# Shaping a minibinder for an Imm61 family immunity protein

A tryptophan, with its broad double ring, is the most distinctive residue of the site we will look at today. It belongs to our target, an Imm61 family immunity protein from Mycolicibacterium.

Here is the target: MVNAAPILSRTCAGWANTAGFTVDTYDDVTTLRPTTRGGATSWYQIRDRGRGRVELTEIDADGSECSELFAAGMDVLERYIIGMFVL

And here is the 68-residue minibinder we began with: SRREILREVKARLALFPVEELRILKDFVTAHPEVKEQVIRAVRSGKHSSLRALIREVAAENGIEVDLN

Structure prediction before any mutation:
Amino acid sequence: MVNAAPILSRTCAGWANTAGFTVDTYDDVTTLRPTTRGGATSWYQIRDRGRGRVELTEIDADGSECSELFAAGMDVLERYIIGMFVL
Amino acid sequence: SRREILREVKARLALFPVEELRILKDFVTAHPEVKEQVIRAVRSGKHSSLRALIREVAAENGIEVDLN
């Protein structure tokens, strides 16, 4: 069963944009892609994993995937994302 | 490991109000030289607010801040 892509709030998407990421939602995933000259070489994907859980994965420049966070909801995950962009 | 340290820091930061996270972002952006001190301070878990954390780091580095 494919769950709908989680949608980032306007606030969280704004933090991502300021940090040099574009936010795209399509199919079952929301993707944060680094912009040119943003400095970042990794990108991130957010998926609904069922039972009220959402997952943030990091994909580095060589395509390696690492689970960054399994969260009990988008509220928790968005807070983590904002913290991720503070530093 | 550095990755684990930064994951811990991100998780601890997530517990603070968004307004304080913005203030911390502005502080670190203005003073990138204190980034490692900020990381250590977040990991310490000793501050009940990021304003208190920033005041401590700023004082340690002779940086004047107005966080009101």

Every complex you will hear about was modelled, and every binding outcome is a prediction from those models, with nothing measured. In each round, a script made one mutation in the best design so far, which we will call the reference.

## 1. Round one: A11K

We began with A11K, in the binder's first helix. The starting design had no reliable placement on the target, so Ala11 had no contacts we could trust.

Predicted binding became far stronger, and this design became the reference. Lys11 lay against the target's Leu69 and Tyr80. Its long hydrocarbon stem probably covered a greasy patch beyond alanine's reach.

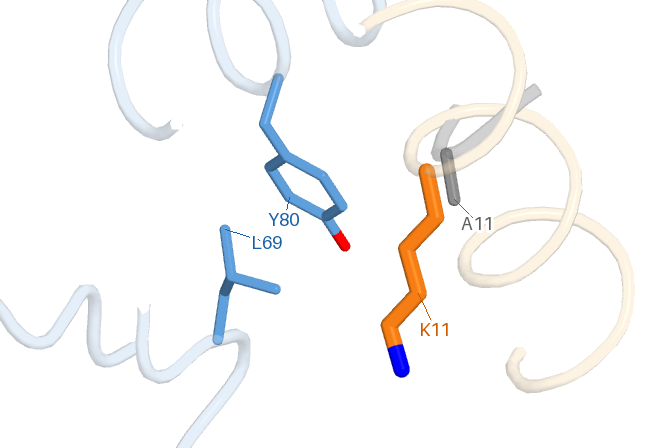
A11K beside the target's Leu69 and Tyr80, with the old side chain gray, the new one orange and target residues blue. Throughout, dashed lines are the polar contacts of just the one model drawn; the description keeps to bonds found in a majority of the models.

## 2. Round two: R22V

In the binder's second helix, Arg22 rested against the target's Trp15. R22V put a short, branched side chain there.

The result was far inferior by the score. Val22 still touched Trp15, while the binder's Arg3 switched its salt bridge from the target's Glu68 to Asp60. Valine may have covered the ring less well, or suited the helix poorly.

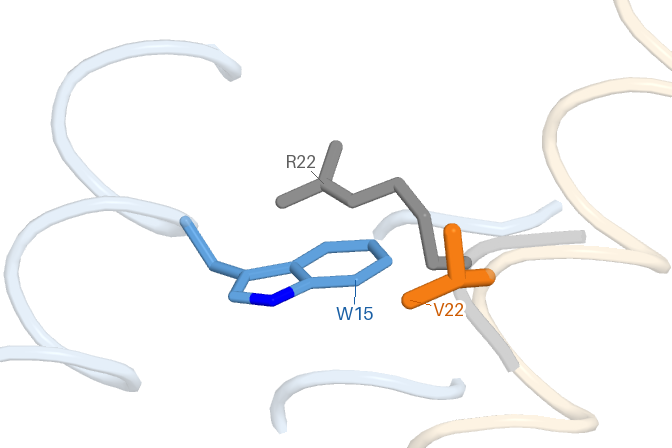
R22V next to the target's Trp15.

## 3. Round three: A14G

A14G removed a methyl group from the first helix. Ala14 had nestled against the target's Arg79 and Tyr80, with a backbone hydrogen bond to Arg79.

Predicted binding was far weaker. Gly14 only grazed Arg79, and the hydrogen bond was gone. The methyl likely filled a small space and steadied the backbone that made the bond.

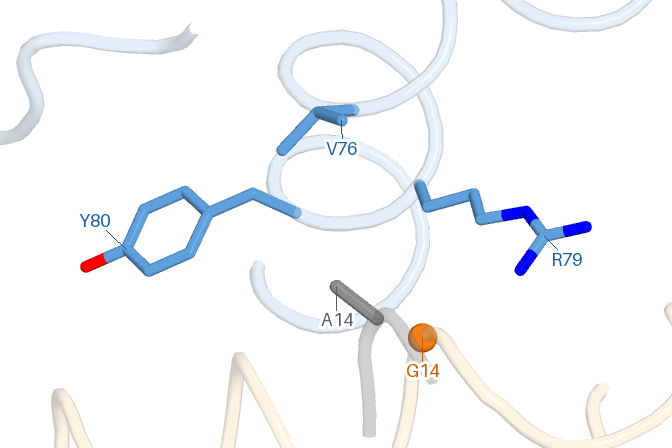
A14G with the target's Val76, Arg79 and Tyr80.

## 4. Round four: K25R

Next came K25R, in the second helix. Lys25 lay across the target's Trp15 and Val86 and hydrogen-bonded to the backbone of Phe85.

By the score, the variant was far inferior. Arg25 kept both packing partners but lost the bond, and the binder's Val18 came away from the target's Arg79 and Ile82. Charge alone was apparently not enough, and lysine's compact tip may have fitted better.

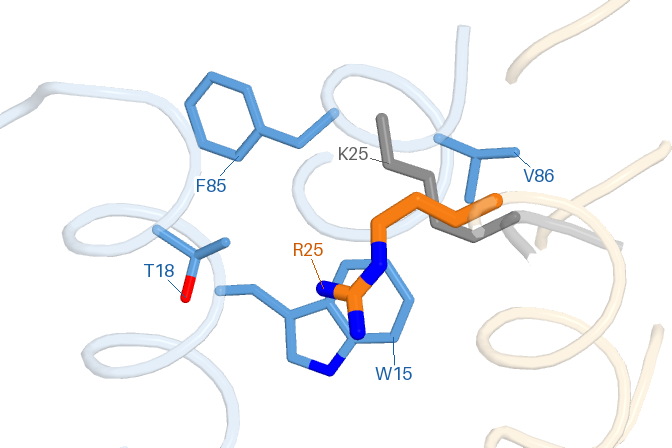
K25R among the target's Trp15, Thr18, Phe85 and Val86.

## 5. Round five: R7V

Back in the first helix, Arg7 leaned on the target's Glu68 and hydrogen-bonded to its backbone. The mutation was R7V.

This gave far weaker predicted binding, so the reference still carried A11K alone. Val7 touched Glu68 without the bond, and the binder's Arg3 lost its salt bridge to that glutamate. A purely greasy side chain was perhaps a poor neighbour for an acid.

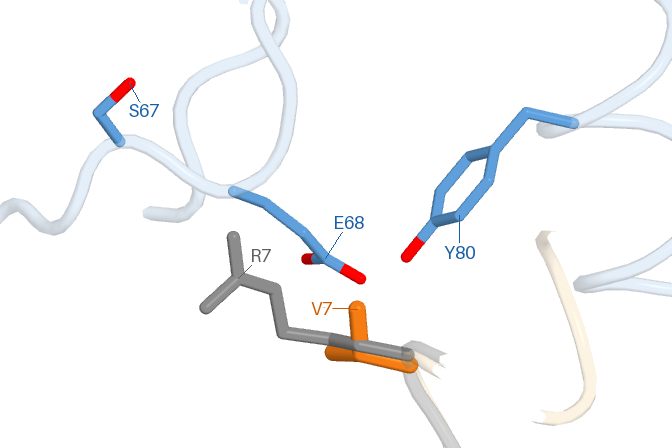
R7V near the target's Ser67, Glu68 and Tyr80.

## 6. Round six: R22Q

R22Q replaced the binder's arginine lying against the target's Trp15 with a neutral amide.

The variant was superior by the score, and we carried it forward. Gln22 touched the same tryptophan, so the contacts did not explain the gain. Possibly its unbranched stem suited the ring and the helix while sparing the binder a positive charge near Lys25.

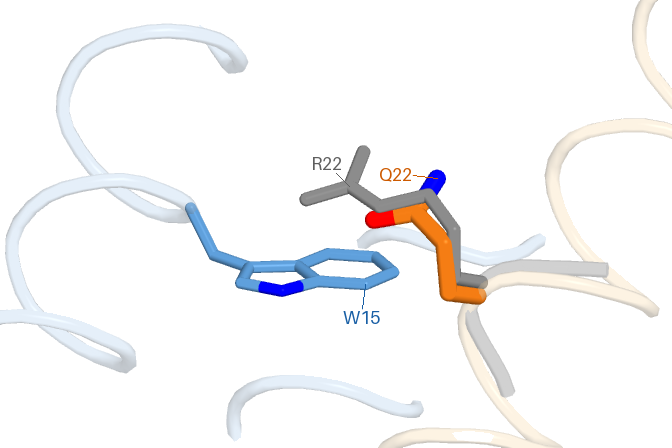
R22Q alongside the target's Trp15.

## 7. Round seven: F16D

Phe16, in the loop between the binder's first two helices, only brushed the target's Arg79. F16D exchanged its ring for an acid.

Predicted binding came out far weaker, and the binder could no longer be placed reliably. The ring may have supported the binder's own fold, or the acid may have been repelled by the target's nearby Asp75 and Glu78.

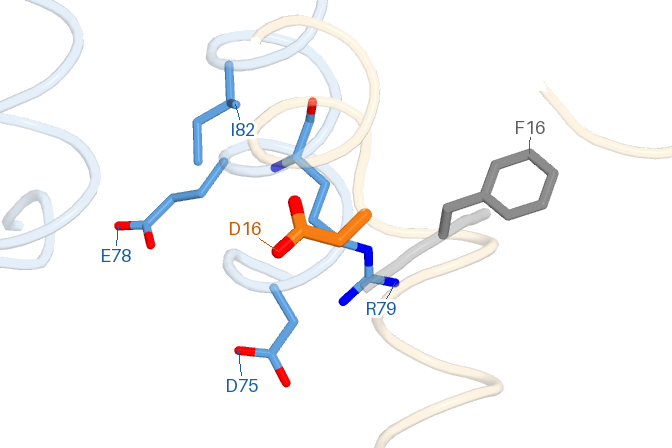
F16D, laid onto the earlier design's pose, with the target's Asp75, Glu78, Arg79 and Ile82.

## 8. Round eight: K10V

Lys10, in the first helix, formed a salt bridge with the target's Glu68 and contacted Tyr80 and Met84. Here we had K10V.

The score marked it as far inferior. Val10 kept Tyr80 and Met84 and added Gly83, but the salt bridge vanished and the binder's Ala14 slipped off Tyr80. This position seemed to need a long side chain with a polar end.

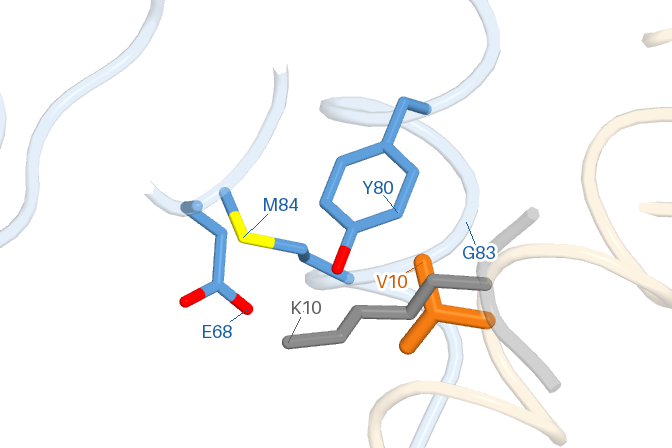
K10V with the target's Glu68, Tyr80, Gly83 and Met84.

## 9. Round nine: K25V

K25V shortened the binder's lysine that spanned the target's Trp15 and Val86 and bonded to the Phe85 backbone.

Predicted binding was weaker, and the reference stayed. Val25 preserved the packing but could not make the hydrogen bond. Arginine had lost it too, which suggested that this bond mattered.

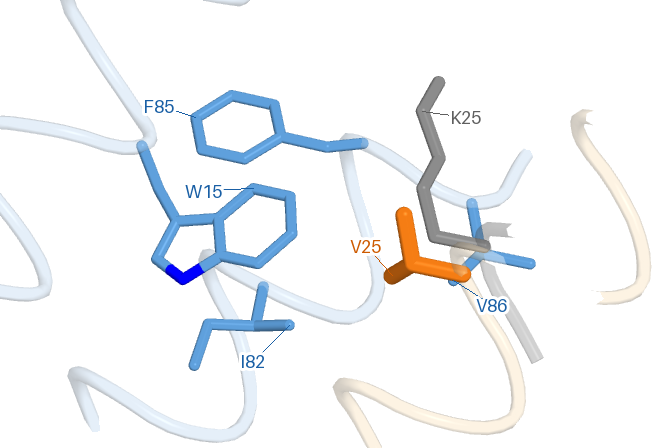
K25V beside the target's Trp15, Ile82, Phe85 and Val86.

## 10. Round ten: K10R

K10R lengthened the binder's Lys10, which paired with the target's Glu68 and lay against Tyr80 and Met84.

Predicted binding was stronger, and the mutation joined A11K and R22Q in the reference. Arg10 gave up the salt bridge, touched Tyr80, Gly83 and Met84, and hydrogen-bonded to the backbone of Leu87. The binder's Leu13 and Val38 also gained contact with Leu87. The longer reach probably helped secure the target's tail.

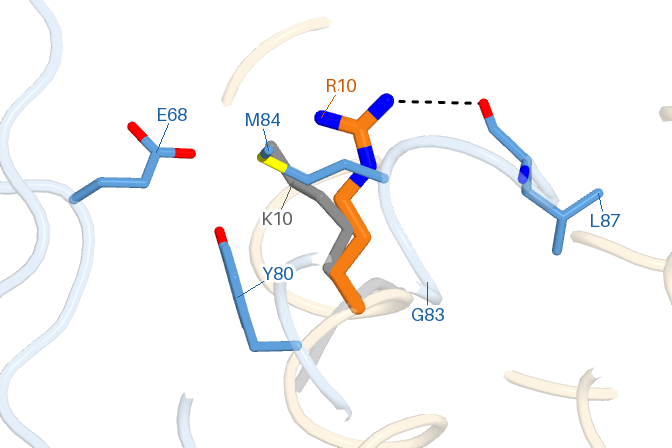
K10R amid the target's Glu68, Tyr80, Gly83, Met84 and Leu87.

## 11. Round eleven: Q22E

The binder's Gln22 sat against the target's Trp15, and Q22E turned its amide into an acid.

By the score, the two were about level, and we kept glutamine. Glu22 also met Trp15. The shared shape seemed to count for more than the difference between neutral and negative.

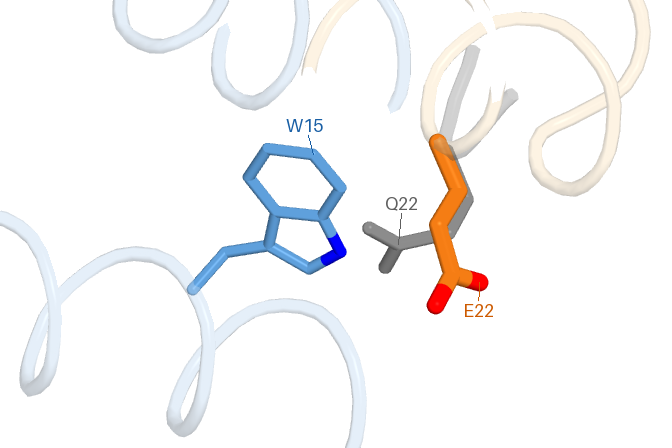
Q22E against the target's Trp15.

## 12. Round twelve: I39T

In the binder's third helix, Ile39 touched the target's Leu87. I39T made it smaller and more polar.

Predicted binding was essentially unchanged, and isoleucine stayed. Thr39 scarcely reached Leu87. With other binder residues around that leucine, this contact was probably dispensable.

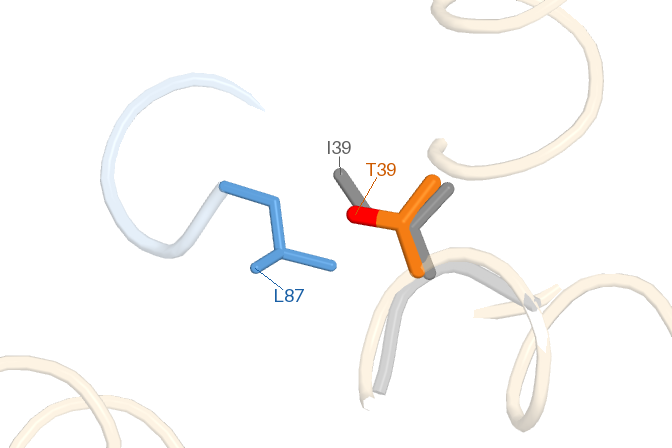
I39T near the target's Leu87.

## 13. Round thirteen: K11R

K11R altered the tip of the binder's Lys11, which lay over the target's Leu69 and Tyr80.

The score was much the same, so lysine remained. Arg11 held Tyr80 but not Leu69. The binder's Arg7 and Arg10 lost their hydrogen bonds to the target's backbone, while Arg10 gained a salt bridge with Glu68. Either long side chain appeared able to cover the tyrosine.

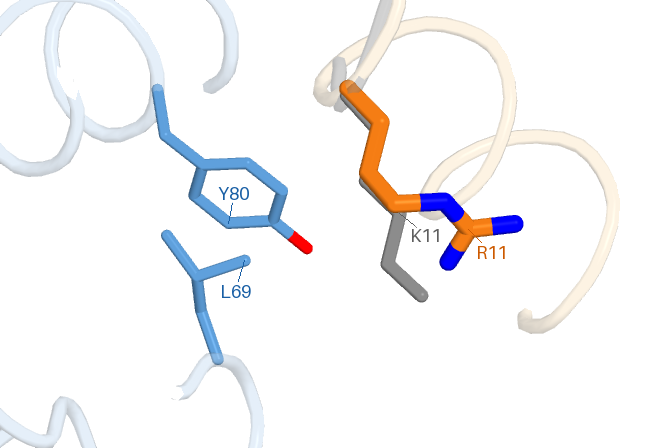
K11R with the target's Leu69 and Tyr80.

## 14. Round fourteen: K11A

K11A restored the binder's original alanine in place of the lysine touching the target's Leu69 and Tyr80.

The design was far inferior by the score, and we set it aside. Ala11 hardly met Tyr80, and the binder's Arg10 traded its bond to the target's Leu87 for a salt bridge with Glu68. Length at position 11 seemed necessary even with the other two mutations present.

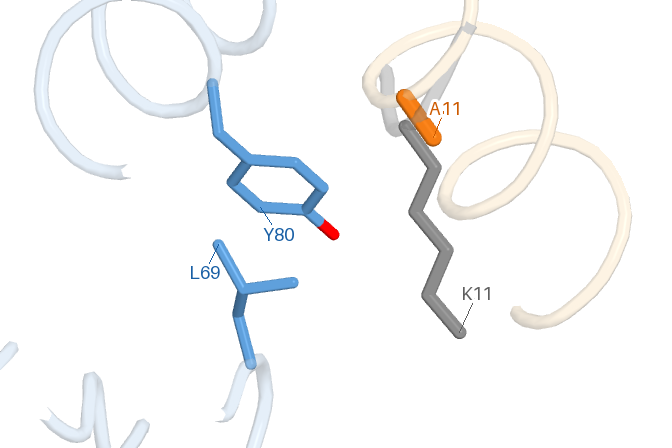
K11A beside the target's Leu69 and Tyr80.

## 15. Round fifteen: R7K

The binder's Arg7 still contacted the target's Glu68 and bonded to its backbone. R7K kept the charge on a shorter side chain.

Predicted binding held about steady, leaving the reference in place. Lys7 touched Glu68 without the hydrogen bond, so that bond was apparently not essential.

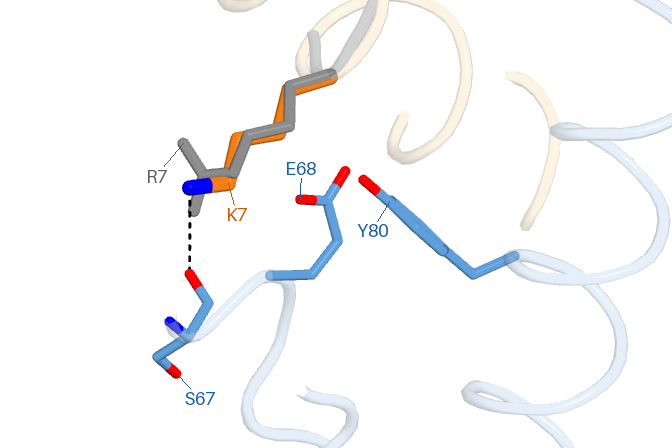
R7K alongside the target's Ser67, Glu68 and Tyr80.

## 16. Round sixteen: R7T

R7T put a small hydroxyl-bearing residue in place of the binder's arginine, which met the target's Glu68 through packing and a backbone bond.

The variant was neither superior nor inferior by any clear margin, and arginine stayed. Thr7 hydrogen-bonded to Glu68. Threonine resembles valine in shape, so polarity may be what mattered, although valine was tested in an earlier reference.

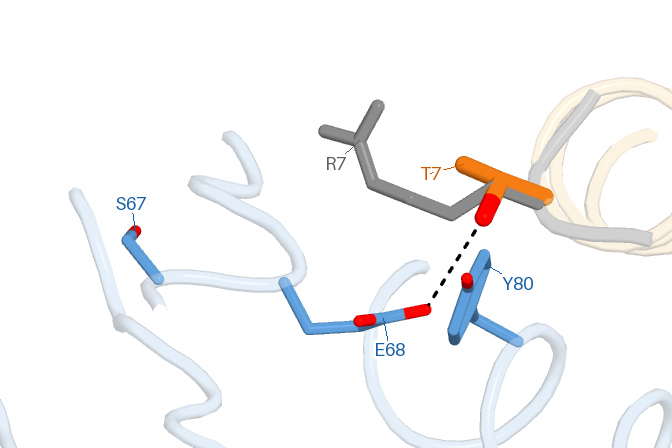
R7T with the target's Ser67, Glu68 and Tyr80.

## What this target wants

The best design was the reference from round ten, carrying K10R, A11K and R22Q. It had a confidently modelled interface and far stronger predicted binding than the start.

Here is its sequence: SRREILREVRKRLALFPVEELQILKDFVTAHPEVKEQVIRAVRSGKHSSLRALIREVAAENGIEVDLN

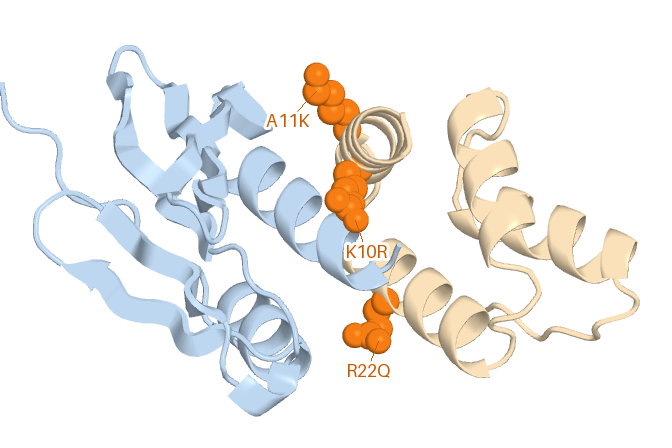
The whole final complex, with the target pale blue, the binder pale orange and the side chains that differ from the start as orange spheres.

The predictions favored a binder that covers the target's helix from Arg79 to Val86 and encloses Leu87 beyond it. Around the target's Tyr80, they favored lysine or arginine at binder position 11, alanine at 14, and arginine at 10, where it could reach the Leu87 backbone. At the target's Trp15, they favored glutamine or glutamate at binder position 22, and lysine at 25 to bond with the Phe85 backbone.

The binder's Leu13, Val18, Leu21, Leu24, Val28 and Val38 supplied hydrophobic contacts, though none was varied. Phe16, whose backbone bonded to the target's Arg79 in the final model, looked worth keeping. Binder position 7 accepted all three polar side chains tried beside the target's Glu68, and position 39 tolerated threonine.

The choices to avoid in the binder, by these predictions, were alanine at 11, glycine at 14, aspartate at 16, arginine at 25, and valine at 7, 10, 22 or 25. Across much of this site, the models favored long side chains whose stems rest on greasy surfaces and whose tips stay polar.